Side-chain replacements in a minibinder against 3-hydroxy acid dehydrogenase

A methionine on a helix of the target, 3-hydroxy acid dehydrogenase from Salmonella diarizonae, lies against a row of leucines in the starting 77-residue minibinder. All structures and effects described here come from computation, not experiment.

Target: MNAGRGLPGSLLQSDQSLWASLFELNCLSAMAQMKSAAQVMVERAKRRAGQPLAQDIIILGSIVGRHLSPVNPIYGATKYAVNSLAEALRREVCEHWVRVTLIEPGTVKSEFQEVAGYDAQAFAAYEQQSGPFVTGDDVANFLMFAVSQPPHVHFNNVVIRPTRQVYP

Starting binder: MSRRGRRKRRYIVGLARLPGGLVILNISINDAEEIYEIAEEFRENGIEVEVREVEVDEDDLEELEELLKEIMRRVFR

Predicted structure:
Amino acid sequence: MNAGRGLPGSLLQSDQSLWASLFELNCLSAMAQMKSAAQVMVERAKRRAGQPLAQDIIILGSIVGRHLSPVNPIYGATKYAVNSLAEALRREVCEHWVRVTLIEPGTVKSEFQEVAGYDAQAFAAYEQQSGPFVTGDDVANFLMFAVSQPPHVHFNNVVIRPTRQVYP
Amino acid sequence: MSRRGRRKRRYIVGLARLPGGLVILNISINDAEEIYEIAEEFRENGIEVEVREVEVDEDDLEELEELLKEIMRRVFR
Repeated sequence: MNAGRGLPGSLLQSDQSLWASLFELNCLSAMAQMKSAAQVMVERAKRRAGQPLAQDIIILGSIVGRHLSPVNPIYGATKYAVNSLAEALRREVCEHWVRVTLIEPGTVKSEFQEVAGYDAQAFAAYEQQSGPFVTGDDVANFLMFAVSQPPHVHFNNVVIRPTRQVYP
Repeated sequence: MSRRGRRKRRYIVGLARLPGGLVILNISINDAEEIYEIAEEFRENGIEVEVREVEVDEDDLEELEELLKEIMRRVFR
């Protein structure tokens, strides 16, 4: 499951009545939380008189925040917005040793697909074509590595994609 | 180099927000007293936080890894 609500349909076919709630959930709420978390972290960094003790904000985005989503372009637009704001935030807080990392997964295998009885035949064919897919454990392994780096080392944007996935 | 018996405690403050996205916060804390102050500051700012203690030594890598896997499994559920 991606880190937000999708909205299928092209721009011309999309149910416009759902656009405001999609942007509220994927963009405005994320922006508010990013701002609030960063404010707390910057204030704490100032109390430490600029000591190089890293704090991390990890934003879980999607690869469709940098590549068109042909079937979900409105959802993709919300991910582009988050990508832009993550970089804006990074620039505002990095002098305070706050690292803002945007993780952009490709296809991630989820428990919901297996438990809910998702069309196993179609999913297995897709996985045979483009898999094995990234798992949550694979993302966690990267996060472990990233947050354990010395304070001055920052991974800005990281795409984590199944090796065989051509697009996005 | 810190002695093995002098453990730094790392408090991982995770934020899981669905469906609007996920913000994962990692705050390195050397003082256990600070963790309650930090958690309260986040909550006062509307950030749902989960506070976990992990040990920083040979065992900390395993505990931290399992915590991050637990968090990511929840995110991609």

That methionine is Met144, and it meets the binder's second helix. The binder's second strand runs beside target Ile58 and Leu60, while its first helix faces target Ala37, Val40 and Arg44. Each variant is built on the baseline, the best design so far.

In G20S/S28P/I47V, binder Gly20 starts out grazing target Leu25 and Asn26, Ser28 grazes Arg48, and Ile47 rests on Ser36 and Ala37. The computed call on binding is favorable, and this becomes the baseline. Ser20 hydrogen-bonds to the target's Leu25 backbone, Pro28 packs on Ala54 and Gln55 with a backbone hydrogen bond to Arg48, and Val47 keeps the old contacts. The added hydroxyl and the rigid ring could both contribute.

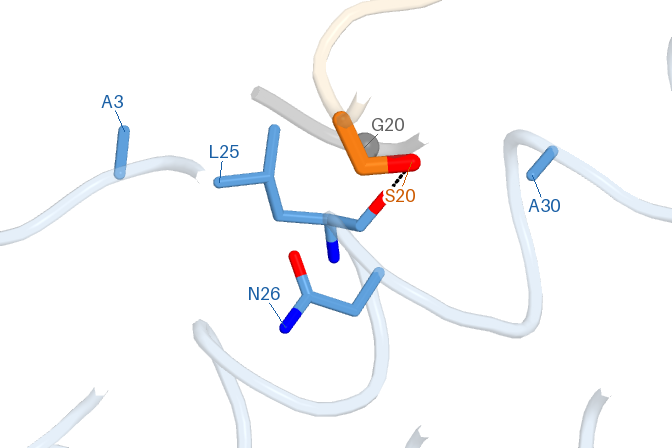
G20S near target Leu25 and Asn26, with the old side chain gray, the new one orange and target residues blue. In every panel, a dashed line is a polar contact in that particular model; the description keeps to bonds found in a majority of the models.

I38V/F42W alters the first helix, where Ile38 touches target Arg44 and Phe42 covers Ala37 and Val40. The variant is predicted to bind less favorably than the baseline. Trp42 hydrogen-bonds to target Ser36 but leaves Val40 to Val38, and binder Val23 displaces Ile24 as the backbone partner of target Ile58. The larger ring may fit poorly enough to shift the strand.

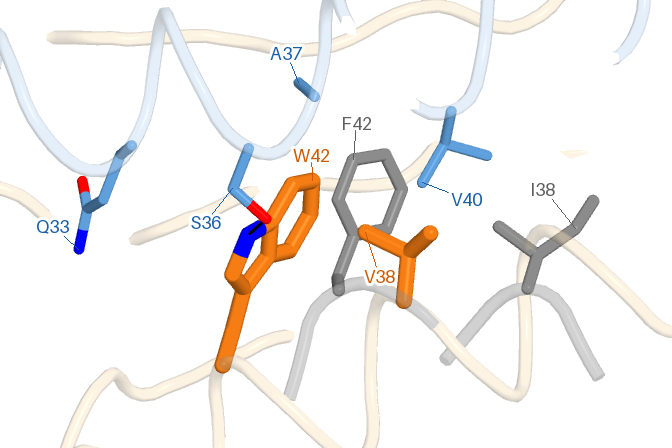
F42W and I38V near target Ser36, Ala37 and Val40, with the old binder overlaid on the new pose.

S20I/N26P/L64V replaces Ser20, bonded to target Leu25; Asn26, bonded to Asp56 through backbone and side chain; and Leu64, which touches Met144. As modelled, it looks like a worse binder. Ile20 finds hydrophobic partners including target Met34 and Ile59, and Val64 keeps Met144, but Pro26 loses Asp56 and the strand pairing slips. Proline has no backbone NH to donate, a likely liability here.

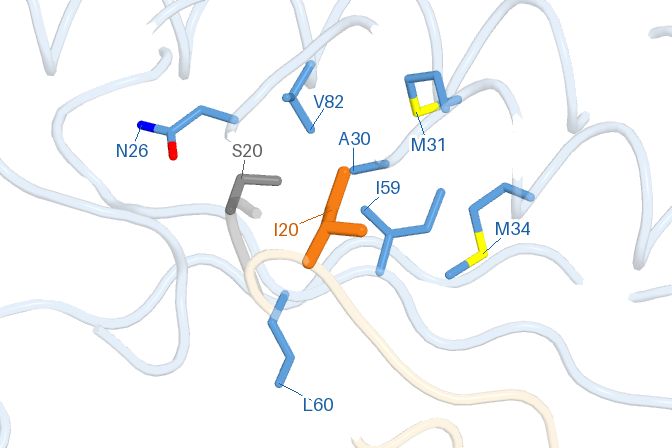
S20I near target Ala30, Met34 and Ile59, with the old binder overlaid on the new pose.

For I24V/N45L, the original Ile24 pairs with and packs on target Ile58, and Asn45 touches Val40. The predicted binding outcome is a wash, so the baseline stands. Val24 loses the packing but keeps the backbone bond, which may matter more, and Leu45 moves to target Ser36.

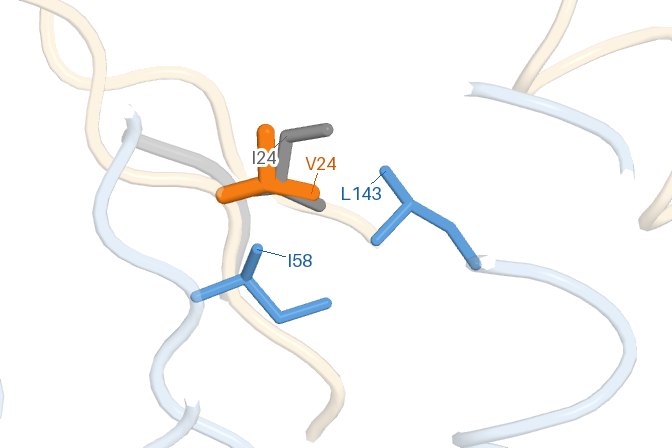
I24V beside target Ile58 and Leu143.

P19F/F42V removes Pro19 from target Leu25 and Phe42 from Ala37 and Val40. The computed verdict is unfavorable. Phe19 turns to target Asn2 and Gly4, Val42 hardly reaches Val40, and binder Glu41 loses its salt bridges to Arg44 and Arg47. Valine may be too short to seat this helix.

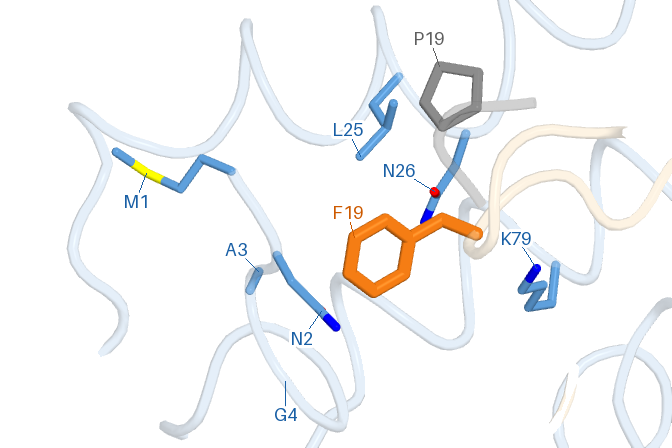
P19F near target Asn2, Gly4 and Leu25, with the old binder overlaid on the new pose.

R9Q/E65K changes Arg9, which brushes target Leu53, and Glu65, which lies on Met144. The variant is expected to bind about as favorably as the baseline and is not kept. Gln9 has no lasting contact, while Lys65 still packs on Met144, suggesting that this contact is indifferent to charge.

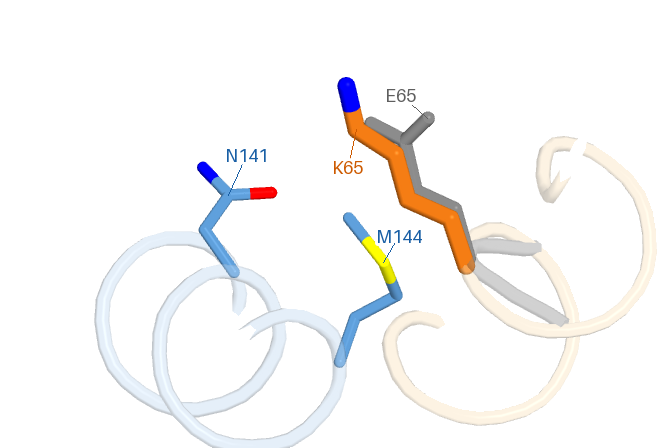
E65K beside target Asn141 and Met144.

L22K/P28M replaces Leu22, in light contact with target Leu60, and Pro28, which meets Arg48, Ala54 and Gln55. It looks like a weaker binder in the prediction. Lys22 only skims target Leu60 and Lys79, Met28 keeps just Gln55, and binder Asn26 loses its bonds to Asp56. Losing proline's rigidity may loosen the strand's end, and lysine is an unpromising neighbor for leucine or another lysine.

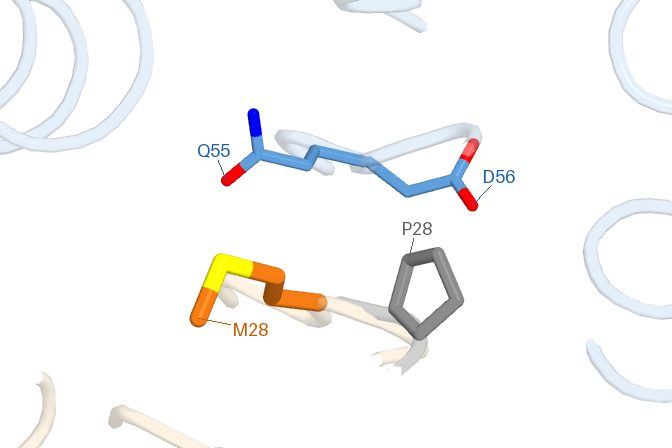
P28M near target Gln55 and Asp56, with the old binder overlaid on the new pose.

In V23I/N26V, the outgoing Val23 touches target Met34 and Asn26 hydrogen-bonds to Asp56. The modelled result is a gain in binding, and both replacements carry forward. Ile23 stays on Met34, while Val26 trades the side-chain hydrogen bond for packing on target Val147 and keeps the backbone bond to Asp56. Branched hydrophobic residues suit strands, and unlike proline, valine preserves the pairing.

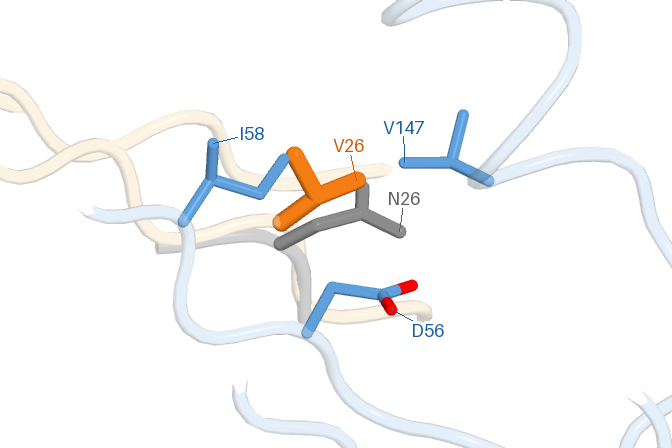
N26V among target Asp56, Ile58 and Val147.

F42Y/F76Y adds hydroxyls to Phe42, on target Ala37 and Val40, and Phe76, among Leu60, Val108, Gly136 and Val139. The predicted effect on binding is unfavorable. Tyr42 keeps its partners, but Tyr76 loses Leu60 and Val139. That largely nonpolar pocket may not accommodate a hydroxyl, though either replacement could be responsible.

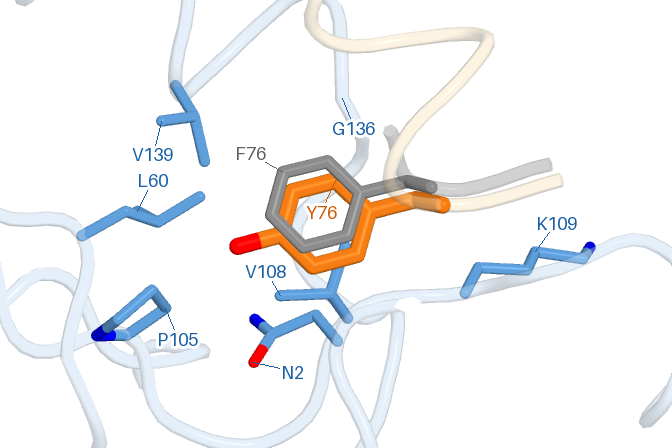
F76Y among target Leu60, Val108, Gly136 and Val139.

L22I/E65H acts on Leu22, now paired with and packed on target Leu60, and Glu65, on Met144. The variant is predicted to bind more favorably and becomes the baseline. Ile22 keeps the same contacts, His65 adds a hydrogen bond to target Asn141, and binder Ser20 gains packing on target Ile63. The new bond and isoleucine's preference for strands are both plausible causes.

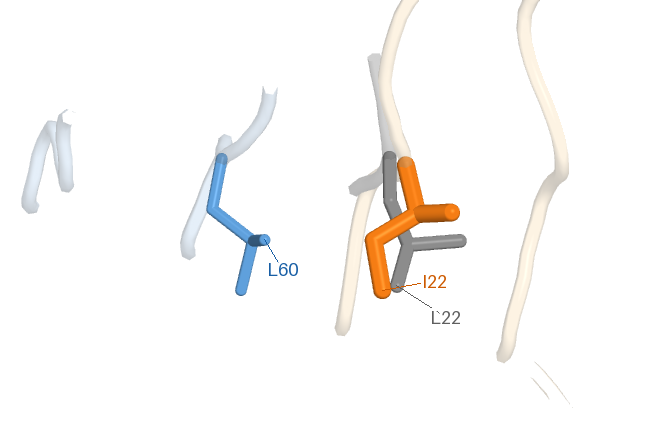
L22I beside target Leu60.

I22L/F42Y/F76Y replaces Ile22, on target Leu60; Phe42, on Ala37 and Val40; and Phe76, in the pocket by Val139. The prediction suggests a worse binder. Leu22 holds Leu60, but Tyr42 loses Val40, and Tyr76 again loses Leu60 and Val139 despite a new backbone bond to target Glu111. Binder Ser20 also loses bonds to target Ser62 and Ile63. Poorer ring packing may contribute.

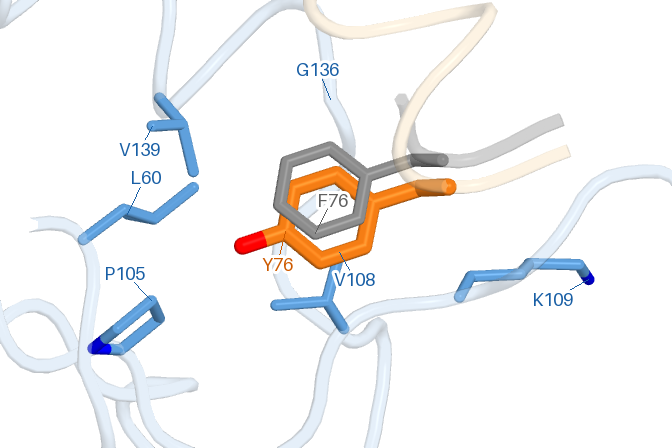
F76Y near target Leu60, Val108 and Val139.

N30G/F42Y changes Asn30, which has no stable target contact, and Phe42, on Ala37 and Val40. The computed outcome is a loss. Gly30 grazes target Arg44, Tyr42 keeps both partners, and Ser20's backbone pairing with target Ser62 and Ile63 disappears. Contacts at the replaced positions do not explain the result, although every variant so far that replaces Phe42 has fared worse.

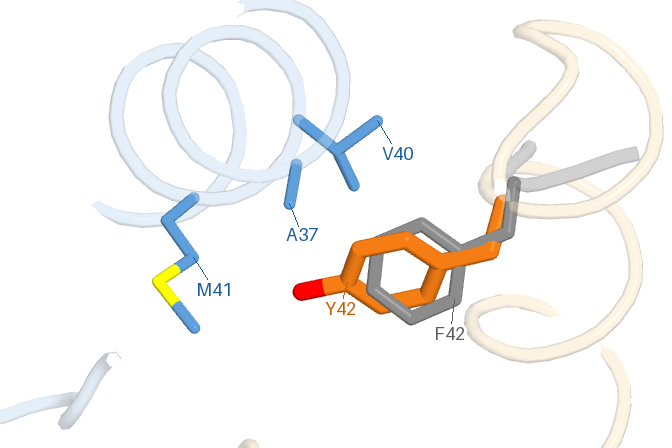
F42Y beside target Ala37, Val40 and Met41.

L25F/P28Y/R73E replaces Leu25, on target Ala37 and Ile57; Pro28, at Arg48 and Leu53 through Gln55; and Arg73, salt-bridged to Asp137. The modelled call is unfavorable. Phe25 adds target Met41, but Tyr28 gives up Ala54, Gln55 and the Arg48 hydrogen bond, and Glu73 makes no lasting contact. Swapping an attractive charge for a repulsive one probably hurts, as may losing the proline.

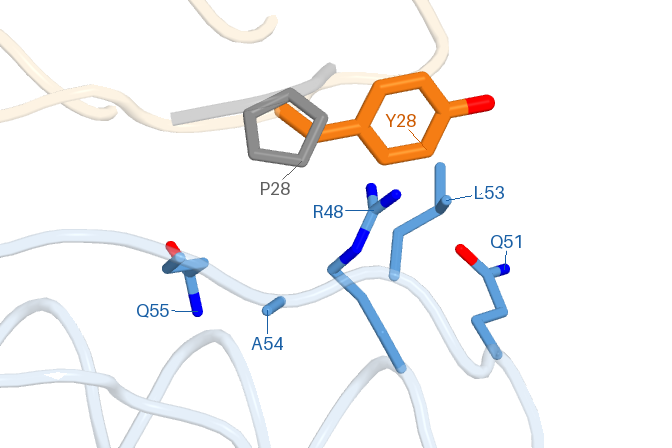
P28Y near target Arg48, Leu53, Ala54 and Gln55.

I22L/I27V changes Ile22, on target Leu60, and Ile27, on Met41 and Gln55. The variant is expected to bind less favorably than the baseline. Leu22 keeps its contacts, Val27 falls short of Met41, and Ser20 loses its bonds to target Ser62. The shorter side chain at 27 may be costly, but the return to Leu22 could also count.

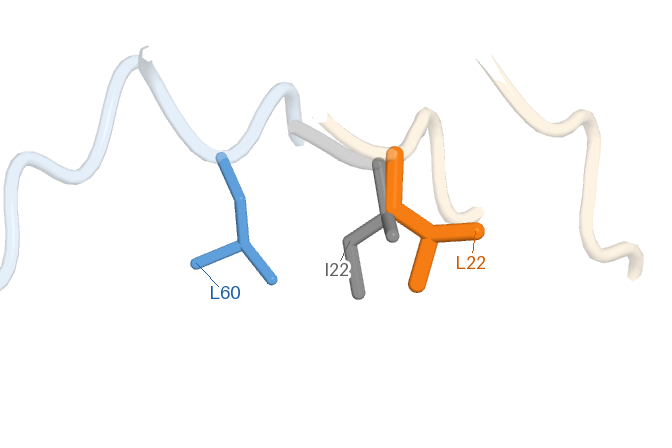
I22L beside target Leu60.

L25A/L61V shortens Leu25, on target Ala37 and Ile57, and Leu61, on Met144. As modelled, it looks like a far worse binder. Val61 still reaches Met144, but Ala25 touches only Met41, and Ser20 loses its bonds to target Ser62 and Ile63. A gap left between the target's helix and strand is the likeliest cause, though L25A is not tested alone.

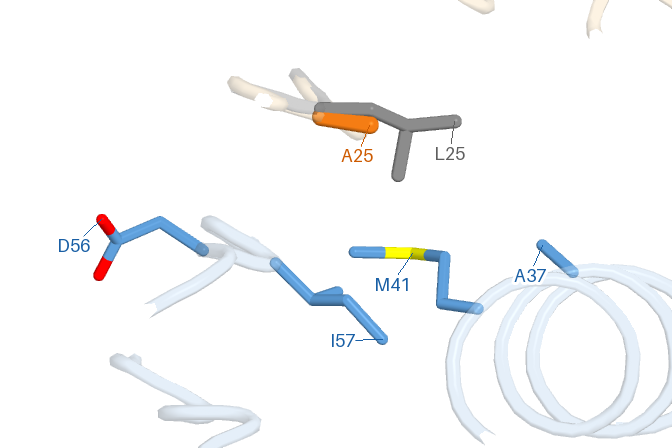
L25A among target Ala37, Met41 and Ile57.

The best design combines G20S/L22I/V23I/N26V/S28P/I47V/E65H. It is predicted to bind far better than the start, with a confidently modelled interface.

Final binder: MSRRGRRKRRYIVGLARLPSGIIILVIPINDAEEIYEIAEEFRENGVEVEVREVEVDEDDLEELHELLKEIMRRVFR

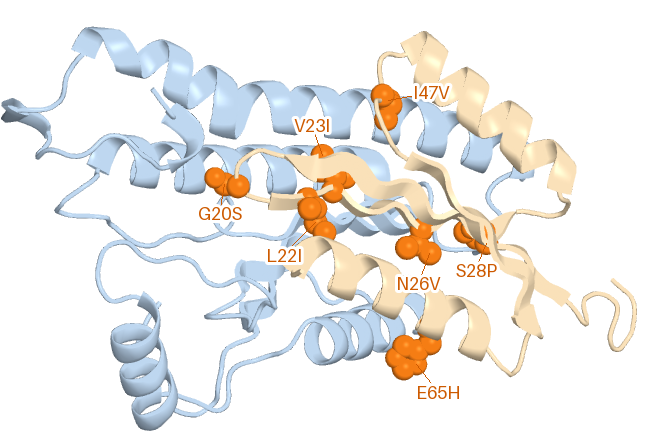
The final complex, with the target pale blue, the binder pale orange and side chains that differ from the start as orange spheres.

Because replacements come in groups, advice on single positions is inference. The predictions favor a binder strand paired through Ile22, Ile24 and Val26 with target Leu60, Ile58 and Asp56, flanked by Ser20 and Pro28. Along it they favor full-sized aliphatic side chains: Ile23 on target Met34, Leu25 on Ala37 and Ile57, and Ile27 on Met41. On the binder's helices, they favor Phe42 over target Ala37 and Val40, Phe76 by Leu60 and Val139, leucines around Met144, and His65 within reach of Asn141. Glutamates should face target Arg44 and Arg47, and Arg73 should face Asp137. The predictions disfavor proline within the paired strand, shortening Leu25 or Ile27, replacing Pro28 or either phenylalanine, and placing an acid opposite target Asp137.